Side-chain replacements in a nanobody directed at a barstar-domain protein

The target is a protein from Intrasporangiaceae that contains a barstar (barnase inhibitor) domain. Its site combines an exposed strand with flanking helices and loops, presenting hydrophobic patches among acidic side chains.

Target sequence: MIRVLGPEVSIADVVREAQRHGGEVSVVPAGSTKAESIDLFAEVLDFPDWFGRNLDALADCLHDYAEEPHEDGLTRHLVWDGVAQLRREHPDGYEDITSVLEEVTADHDTFVVTVLDR

Starting nanobody (VHH) sequence: QVQLQESGGGLVQPGSSLRLSCAASGFNFEVHAMAWVRQAPGKGPEWVSSILEAPGLPWYATSVKGRFSISRDNPSKTLYLQMNSLRPEDSAVYYCARTINLRSGARIKYRGQGTQVTVSS

Modelled complex:
Amino acid sequence: MIRVLGPEVSIADVVREAQRHGGEVSVVPAGSTKAESIDLFAEVLDFPDWFGRNLDALADCLHDYAEEPHEDGLTRHLVWDGVAQLRREHPDGYEDITSVLEEVTADHDTFVVTVLDR
Amino acid sequence: QVQLQESGGGLVQPGSSLRLSCAASGFNFEVHAMAWVRQAPGKGPEWVSSILEAPGLPWYATSVKGRFSISRDNPSKTLYLQMNSLRPEDSAVYYCARTINLRSGARIKYRGQGTQVTVSS
């Protein structure tokens, strides 16, 4: 499950909340297009050089990211920030990426996603 | 290639200030969170401070909060650490790092050569 928060919510508060539980927090900005957004996930999360730059590759690499070793009982929290322009201008691309994020969270109890719609 | 180069370290007395700089090149600096990590002799790395890519929101380790200030200048691709009220326990090699995580050294793939800070009475 992912949560989507509006522009009135401070990213600082979201990050502090996630860190209060001792988990990892990573922040990925959205691009202005689907393709740019996929590339930003790969760049920020250091996906392998062979990354295929498509939704299937994104899903595969996010599953690998969610599975990376970490302390038992701690969460890995990904904040996808600044999606408003993508959602308005490329709603199908926004939905494609959020569907991938939902799939990964459903398969990994310790992987948490917050989307900041701003 | 990702390059990070720290500067600004030195030998100072307790209570002094220093400003560290980190020149970055070879990557899209403005989309990455950046961090300072320090390592004293015989100890493991210790996270000091992180800053988000935008809007540049900072975080600090408890041991330095209120004394240190992290900042970045995205046009010049430079990361800074202002260190005030320095204490002998702040003595370490300070590394600038590109990070995935806001508060962990575990995912630091890229860091510079470091700059030595020595605080001695």
């Amino acid at each position: 499950m992912i949560r989507v928060l509006g522009p009135e919510v401070s990213i600082a508060d979201v990050v502090r909340e996630a860190q209060r539980h001792g988990g990892e927090v990573s922040v990925v900005p959205a691009g202005s297009t689907k393709a740019e957004s996929i590339d930003l996930f790969a760049e920020v999360l250091d996906f392998p050089d062979w990354f295929g730059r498509n939704l299937d590759a994104l899903a595969d690499c996010l599953h690998d990211y969610a599975e990376e070793p970490h302390e038992d009982g701690l969460t890995r929290h990904l904040v996808w920030d600044g999606v408003a322009q993508l959602r308005r201008e490329h709603p199908d691309g926004y939905e494609d990426i959020t569907s991938v994020l939902e799939e990964v969270t459903a398969d990994h109890d310790t992987f948490v996603v917050t989307v900041l719609d701003r | 290639q990702v390059q990070l180069q720290e500067s600004g370290g030195g030998l100072v007395q307790p209570g002094s200030s220093l400003r560290l700089s980190c020149a970055a090149s070879g990557f899209n600096f403005e989309v990455h969170a950046m961090a300072w990590v320090r390592q004293a002799p015989g100890k493991g790395p210790e996270w000091v401070s992180s800053i988000l890519e935008a809007p540049g929101l900072p975080w600090y380790a408890t041991s330095v909060k209120g004394r240190f200030s992290i900042s970045r200048d995205n046009p010049s691709k430079t990361l800074y650490l202002q260190m005030n009220s320095l204490r002998p326990e702040d003595s370490a090699v300070y590394y600038c790092a590109r990070t995935i995580n806001l508060r962990s050294g575990a995912r630091i793939k890229y860091r510079g050569q470091g700059t030595q800070v020595t605080v001695s009475s």

Numbering is sequential along each chain and follows no antibody scheme. All structures and binding effects are computed, and would need to be confirmed by experiment. Each trial modifies the parent sequence, meaning the best design so far, and only improvements are carried forward.

Trial 1 makes the CDR3 replacement N101K, where asparagine rests against target E24 and hydrogen-bonds to S26. Predicted association is strongly disfavored relative to the parent sequence. No reliable pose emerges, although lysine may simply be too long to fit beside the strand.

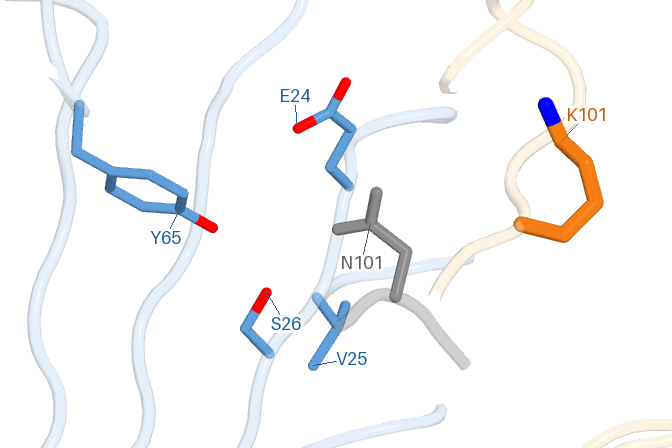
N101K laid onto the earlier pose, with the old side chain gray, the new one orange and target E24, V25, S26 and Y65 blue. The close-ups each come from a single predicted structure, whose polar contacts are dashed; the description keeps to bonds found in a majority of the models.

Trial 2 introduces V31I in CDR1, where valine touches target L40. This variant is expected to bind more tightly and becomes the parent sequence. Isoleucine meets target P29, E43 and V44, so its extra carbon probably covers more of the helix surface.

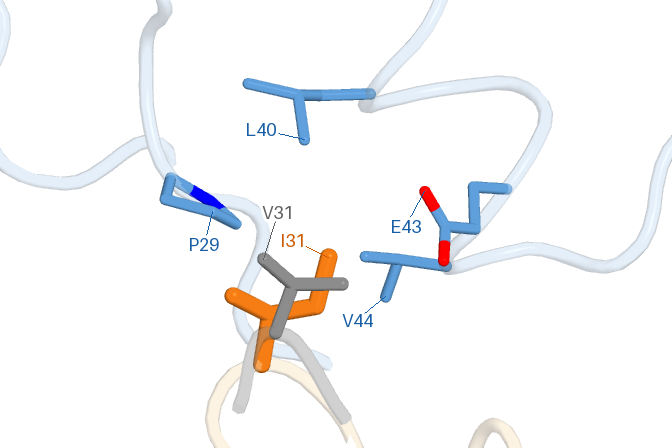
V31I with target P29, L40, E43 and V44.

Trial 3 combines L57Y/I100L/N101Y/R107Y. The original residues contact, respectively, target A12 and V15; S26, L45 and Y65; E24; and E68. The modelled interaction is severely undermined, leaving no dependable pose. Bulk at binder position 101 is again a suspect, but no replacement is isolated.

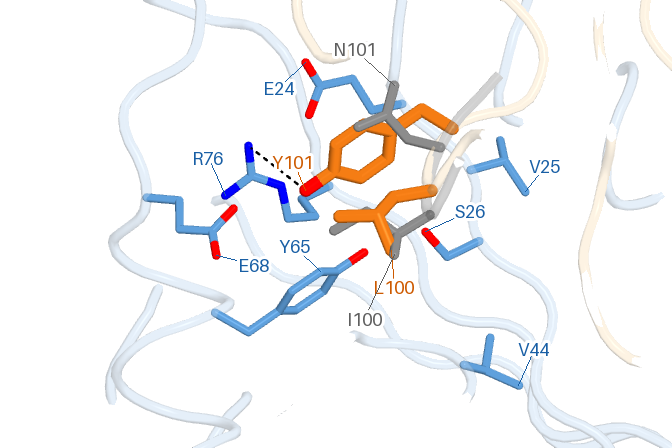
I100L and N101Y near target E24, V25, S26 and Y65.

Trial 4 tests H32F in CDR1, where histidine lies against target E43 and hydrogen-bonds to it. The predicted hold is far looser, and the binder cannot be placed with confidence. Phenylalanine retains a ring but lacks the hydrogen-bond donor that the carboxylate probably needs.

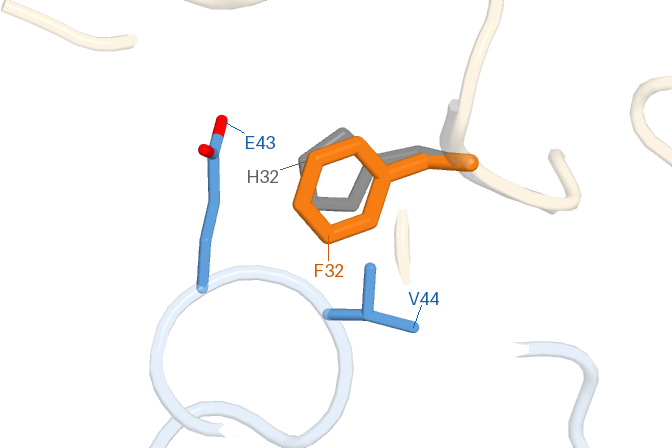
H32F laid onto the earlier pose, beside target E43 and V44.

Trial 5 makes E53N in CDR2, where glutamate only grazes target V27. Computed affinity rises, and the replacement is kept. Asparagine makes equally little contact, so contacts do not explain the gain; removing a negative charge near an acidic target may help.

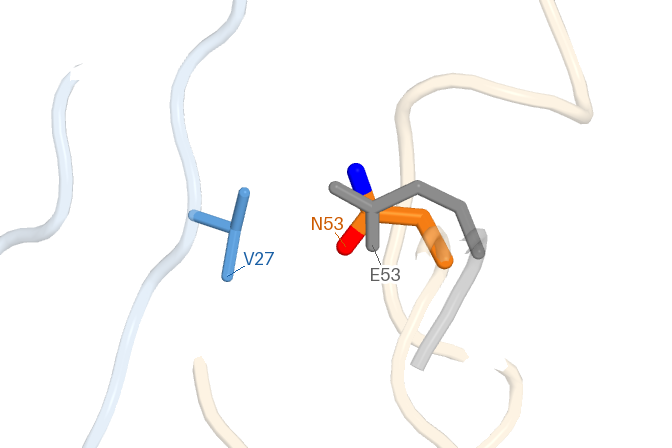
E53N beside target V27.

Trial 6 introduces L102V in CDR3, at a residue whose backbone hydrogen-bonds to that of target V25. Predicted association is on par with the parent sequence, which stays unchanged. Valine preserves the bond, suggesting that the main chain matters more here than leucine's extra reach.

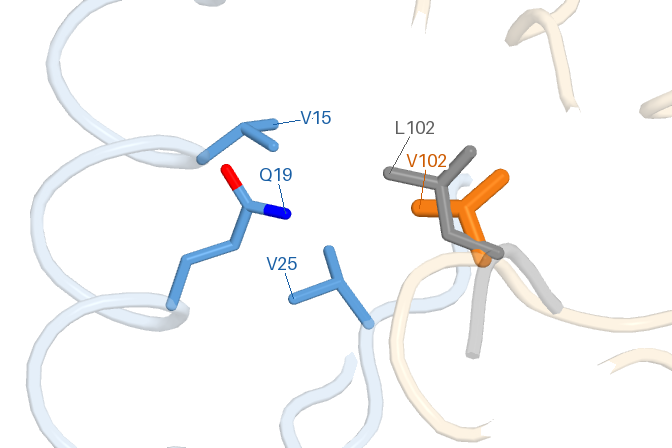
L102V with target V15, Q19 and V25.

Trial 7 tests N28I in CDR1, where asparagine brushes target E43. Taken alone, the variant is expected to bind about as tightly as the parent sequence and is not retained. Isoleucine finds no lasting contact, consistent with a peripheral position.

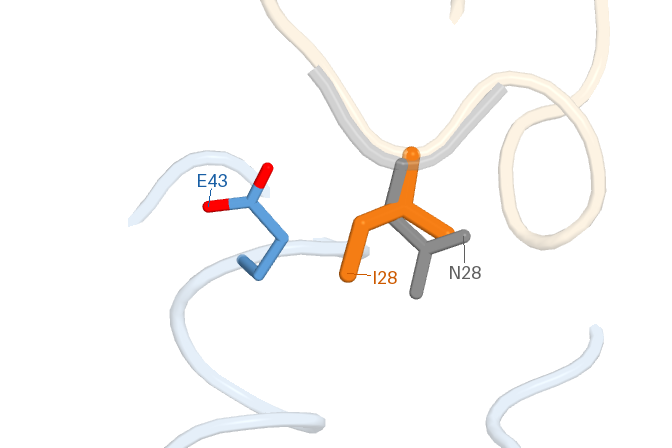
N28I beside target E43.

Trial 8 makes P55Y in CDR2, where proline sits against target I11 and A12. The modelled interaction is essentially undisturbed, and proline stays. Tyrosine keeps I11 and exchanges A12 for packing and a hydrogen bond with target D81, apparently an even trade.

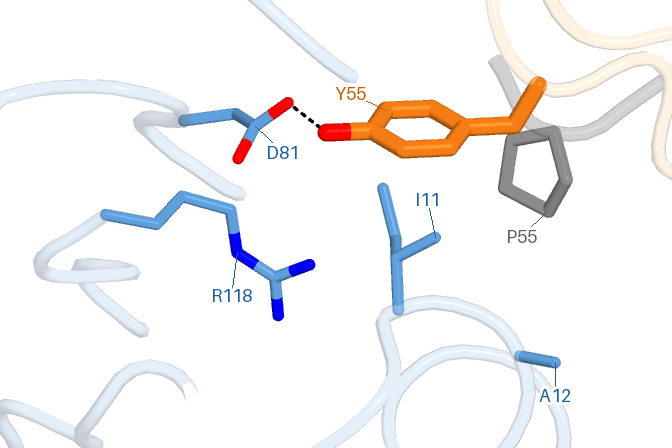
P55Y with target I11, A12, D81 and R118.

Trial 9 combines I100F/R107H in CDR3. Isoleucine touches target L45, D46 and Y65 and bonds through its backbone to S26, while arginine forms a salt bridge with E68. The predicted hold is looser. Phenylalanine preserves its predecessor's contacts, but histidine disengages and binder K109 loses its bridge to target D46, making lost charge pairing a plausible cause.

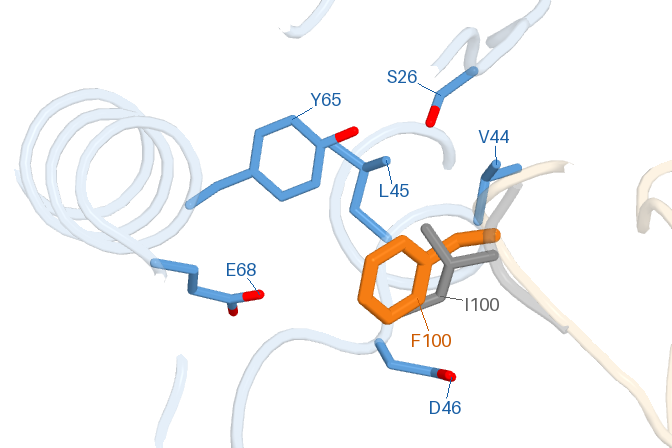
I100F near target S26, L45, D46 and Y65.

Trial 10 pairs I31Y/L102W, changing the isoleucine on target P29, E43 and V44 and the leucine bonded to the V25 backbone. Computed affinity falls. Tyrosine trades V44 for L40, while tryptophan reaches target V15, Q19 and V25 but loses the backbone bond. Either large ring could be displacing its loop.

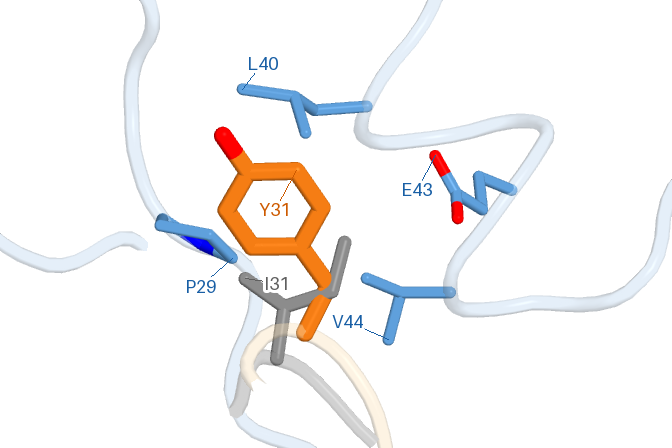
I31Y with target P29, L40, E43 and V44.

Trial 11 introduces A54V/L102V. The CDR2 alanine scarcely reaches target I11 and V27, and the leucine pairs with the V25 backbone. Predicted association is favored, and both replacements enter the parent sequence. Binder V54 now packs against I11, while V102 adds packing on V25 to the backbone bond. Because L102V alone was neutral, better hydrophobic filling by V54 is the likelier contributor.

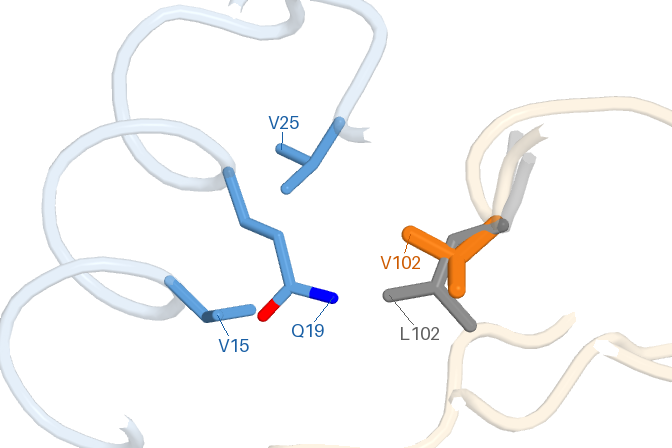
L102V with target V15, Q19 and V25.

Trial 12 combines N28I/I31V/P55E/G105S. Beforehand, binder N28 skims target E43, I31 covers P29, E43 and V44, P55 lightly touches I11 and A12, and G105 has no stable partner. The variant is expected to bind more tightly and becomes the parent sequence. Binder I28 packs against E43 and hydrogen-bonds to it through the backbone, V31 covers P29, L40 and V44, and S105 remains unengaged. Binder E55 rests on I11 and forms a salt bridge with target R118, while binder N53, W59 and N101 gain hydrogen bonds. The new charge pair is an attractive explanation, but the four effects cannot be separated.

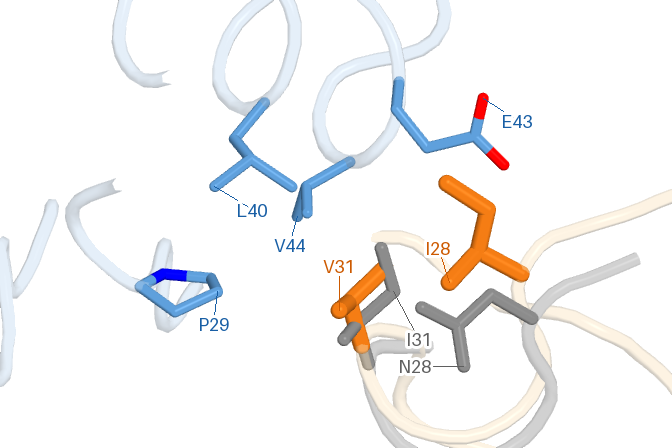
I31V and N28I with target P29, L40, E43 and V44.

Trial 13 makes I28N/T99S, altering the isoleucine on target E43 and a CDR3 threonine without lasting target contact. The modelled interaction is undermined. Asparagine hardly reaches E43, serine finds no partner, and binder N101 and Y110 lose hydrogen bonds. Since the two residues at position 28 were equivalent in trial 7, either that contact depends on its surroundings or threonine helps shape CDR3.

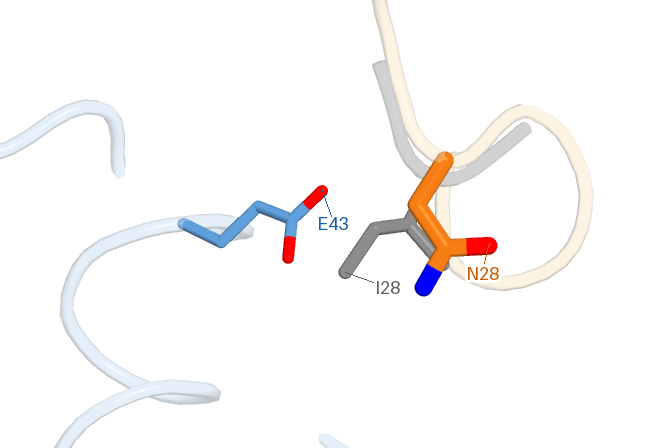
I28N beside target E43.

Trial 14 tests L57G in CDR2, where leucine lies on target I11 and A12. The predicted hold loosens. Glycine loses these contacts, and hydrogen bonds from binder N53 and N101 to the target strand also disappear. Lost hydrophobic packing and a more flexible loop probably both contribute.

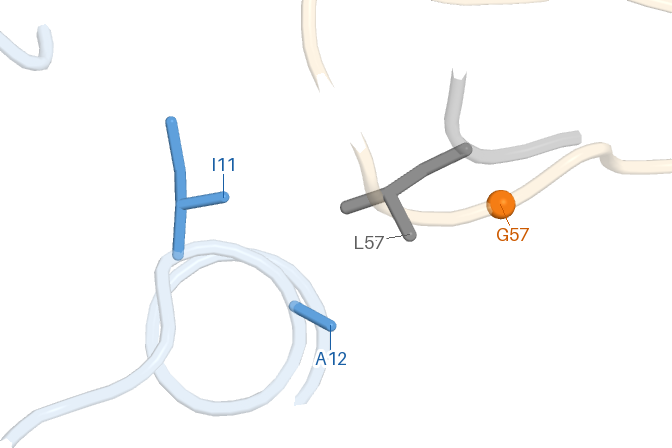
L57G with target I11 and A12.

Trial 15 pairs V54I/V102H, changing the valine on target I11 and V27 and the valine bonded to the V25 backbone. Computed affinity moves downward. Isoleucine nevertheless adds target D81, and histidine adds packing and hydrogen bonds around Q19 and V25. Binder N101 loses its bonds to target E24 and S26, so the larger residues may gain contacts at a neighbor's expense.

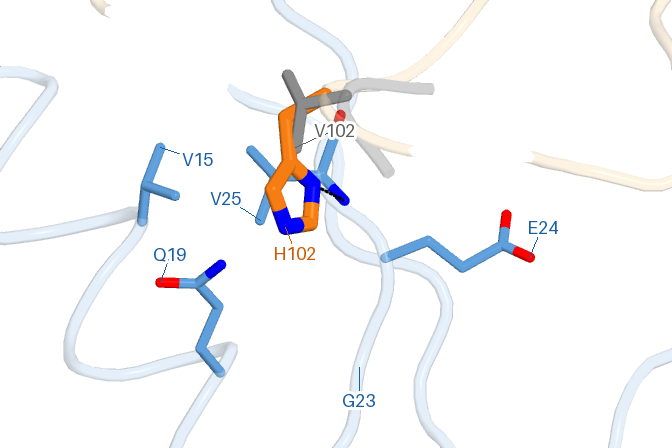
V102H near target V15, Q19, E24 and V25.

Trial 16 combines I28T/E55G/T99A/N101G. Binder I28 contacts target E43, E55 contacts I11 and R118, T99 has no regular partner, and N101 hydrogen-bonds to E24, S26 and Y65. Predicted association is disfavored. None of the new residues makes more than glancing contact, and binder I100 loses its backbone bond to S26. The cost is plausibly shared among several losses.

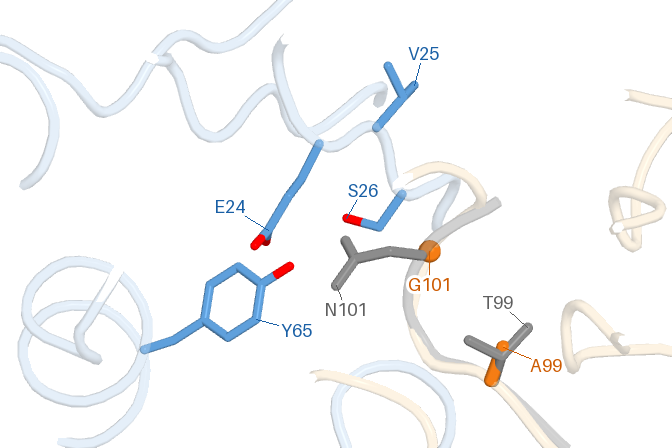
N101G and T99A with target E24, V25, S26 and Y65.

Trial 17 introduces R98Y in CDR3, where arginine forms a salt bridge with target D46. The variant is expected to bind far less tightly than the parent sequence. Tyrosine makes no persistent contact, and binder Y110 also loses its hydrogen bond to D46, suggesting that arginine's charge anchors a wider polar network.

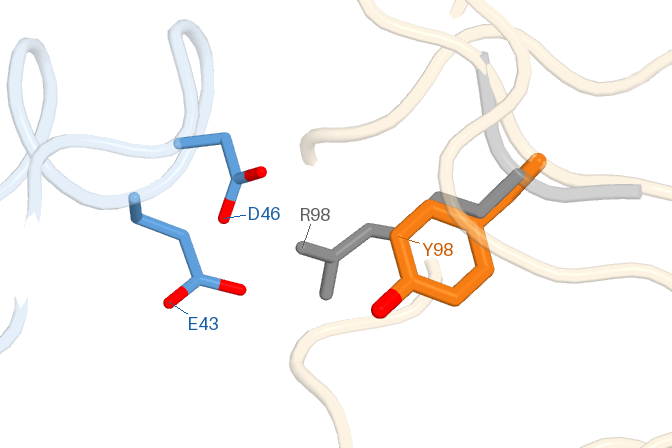
R98Y with target E43 and D46.

The best design overall is that of trial 12, which has a confidently modelled interface and is predicted to bind far better than the start. It carries N28I/E53N/A54V/P55E/L102V/G105S, position 31 having returned to valine.

Final sequence: QVQLQESGGGLVQPGSSLRLSCAASGFIFEVHAMAWVRQAPGKGPEWVSSILNVEGLPWYATSVKGRFSISRDNPSKTLYLQMNSLRPEDSAVYYCARTINVRSSARIKYRGQGTQVTVSS

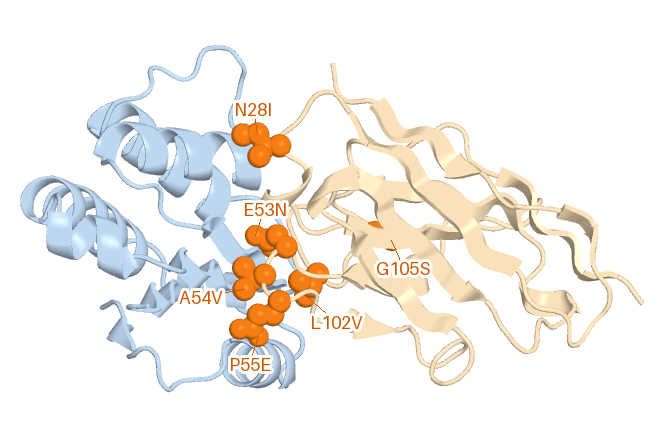
The final complex, with the target pale blue, the binder pale orange and side chains that differ from the start as orange spheres.

The predictions favor a binder whose CDR3 lies closely along the target strand from E24 to S26, with backbone bonds from positions 100 and 102, a small polar asparagine at 101 and a modest aliphatic residue at 102. They also favor partners for the target's charges: binder R98 for D46, a hydrogen-bonding H32 for E43 and, on evidence from combined replacements, R107 for E68 and E55 for R118. Aliphatic side chains at binder positions 31, 54 and 57 suit the hydrophobic patches around target V44 and I11, while neutral asparagine is preferred to glutamate at binder position 53.

The clearest things to avoid are a long side chain at binder position 101 and loss of the donor at 32, the positive charge at 98 or the packing at 57. Rings at 102 appeared only in combinations predicted to bind more weakly, a reminder that additional contacts need not make a better interface.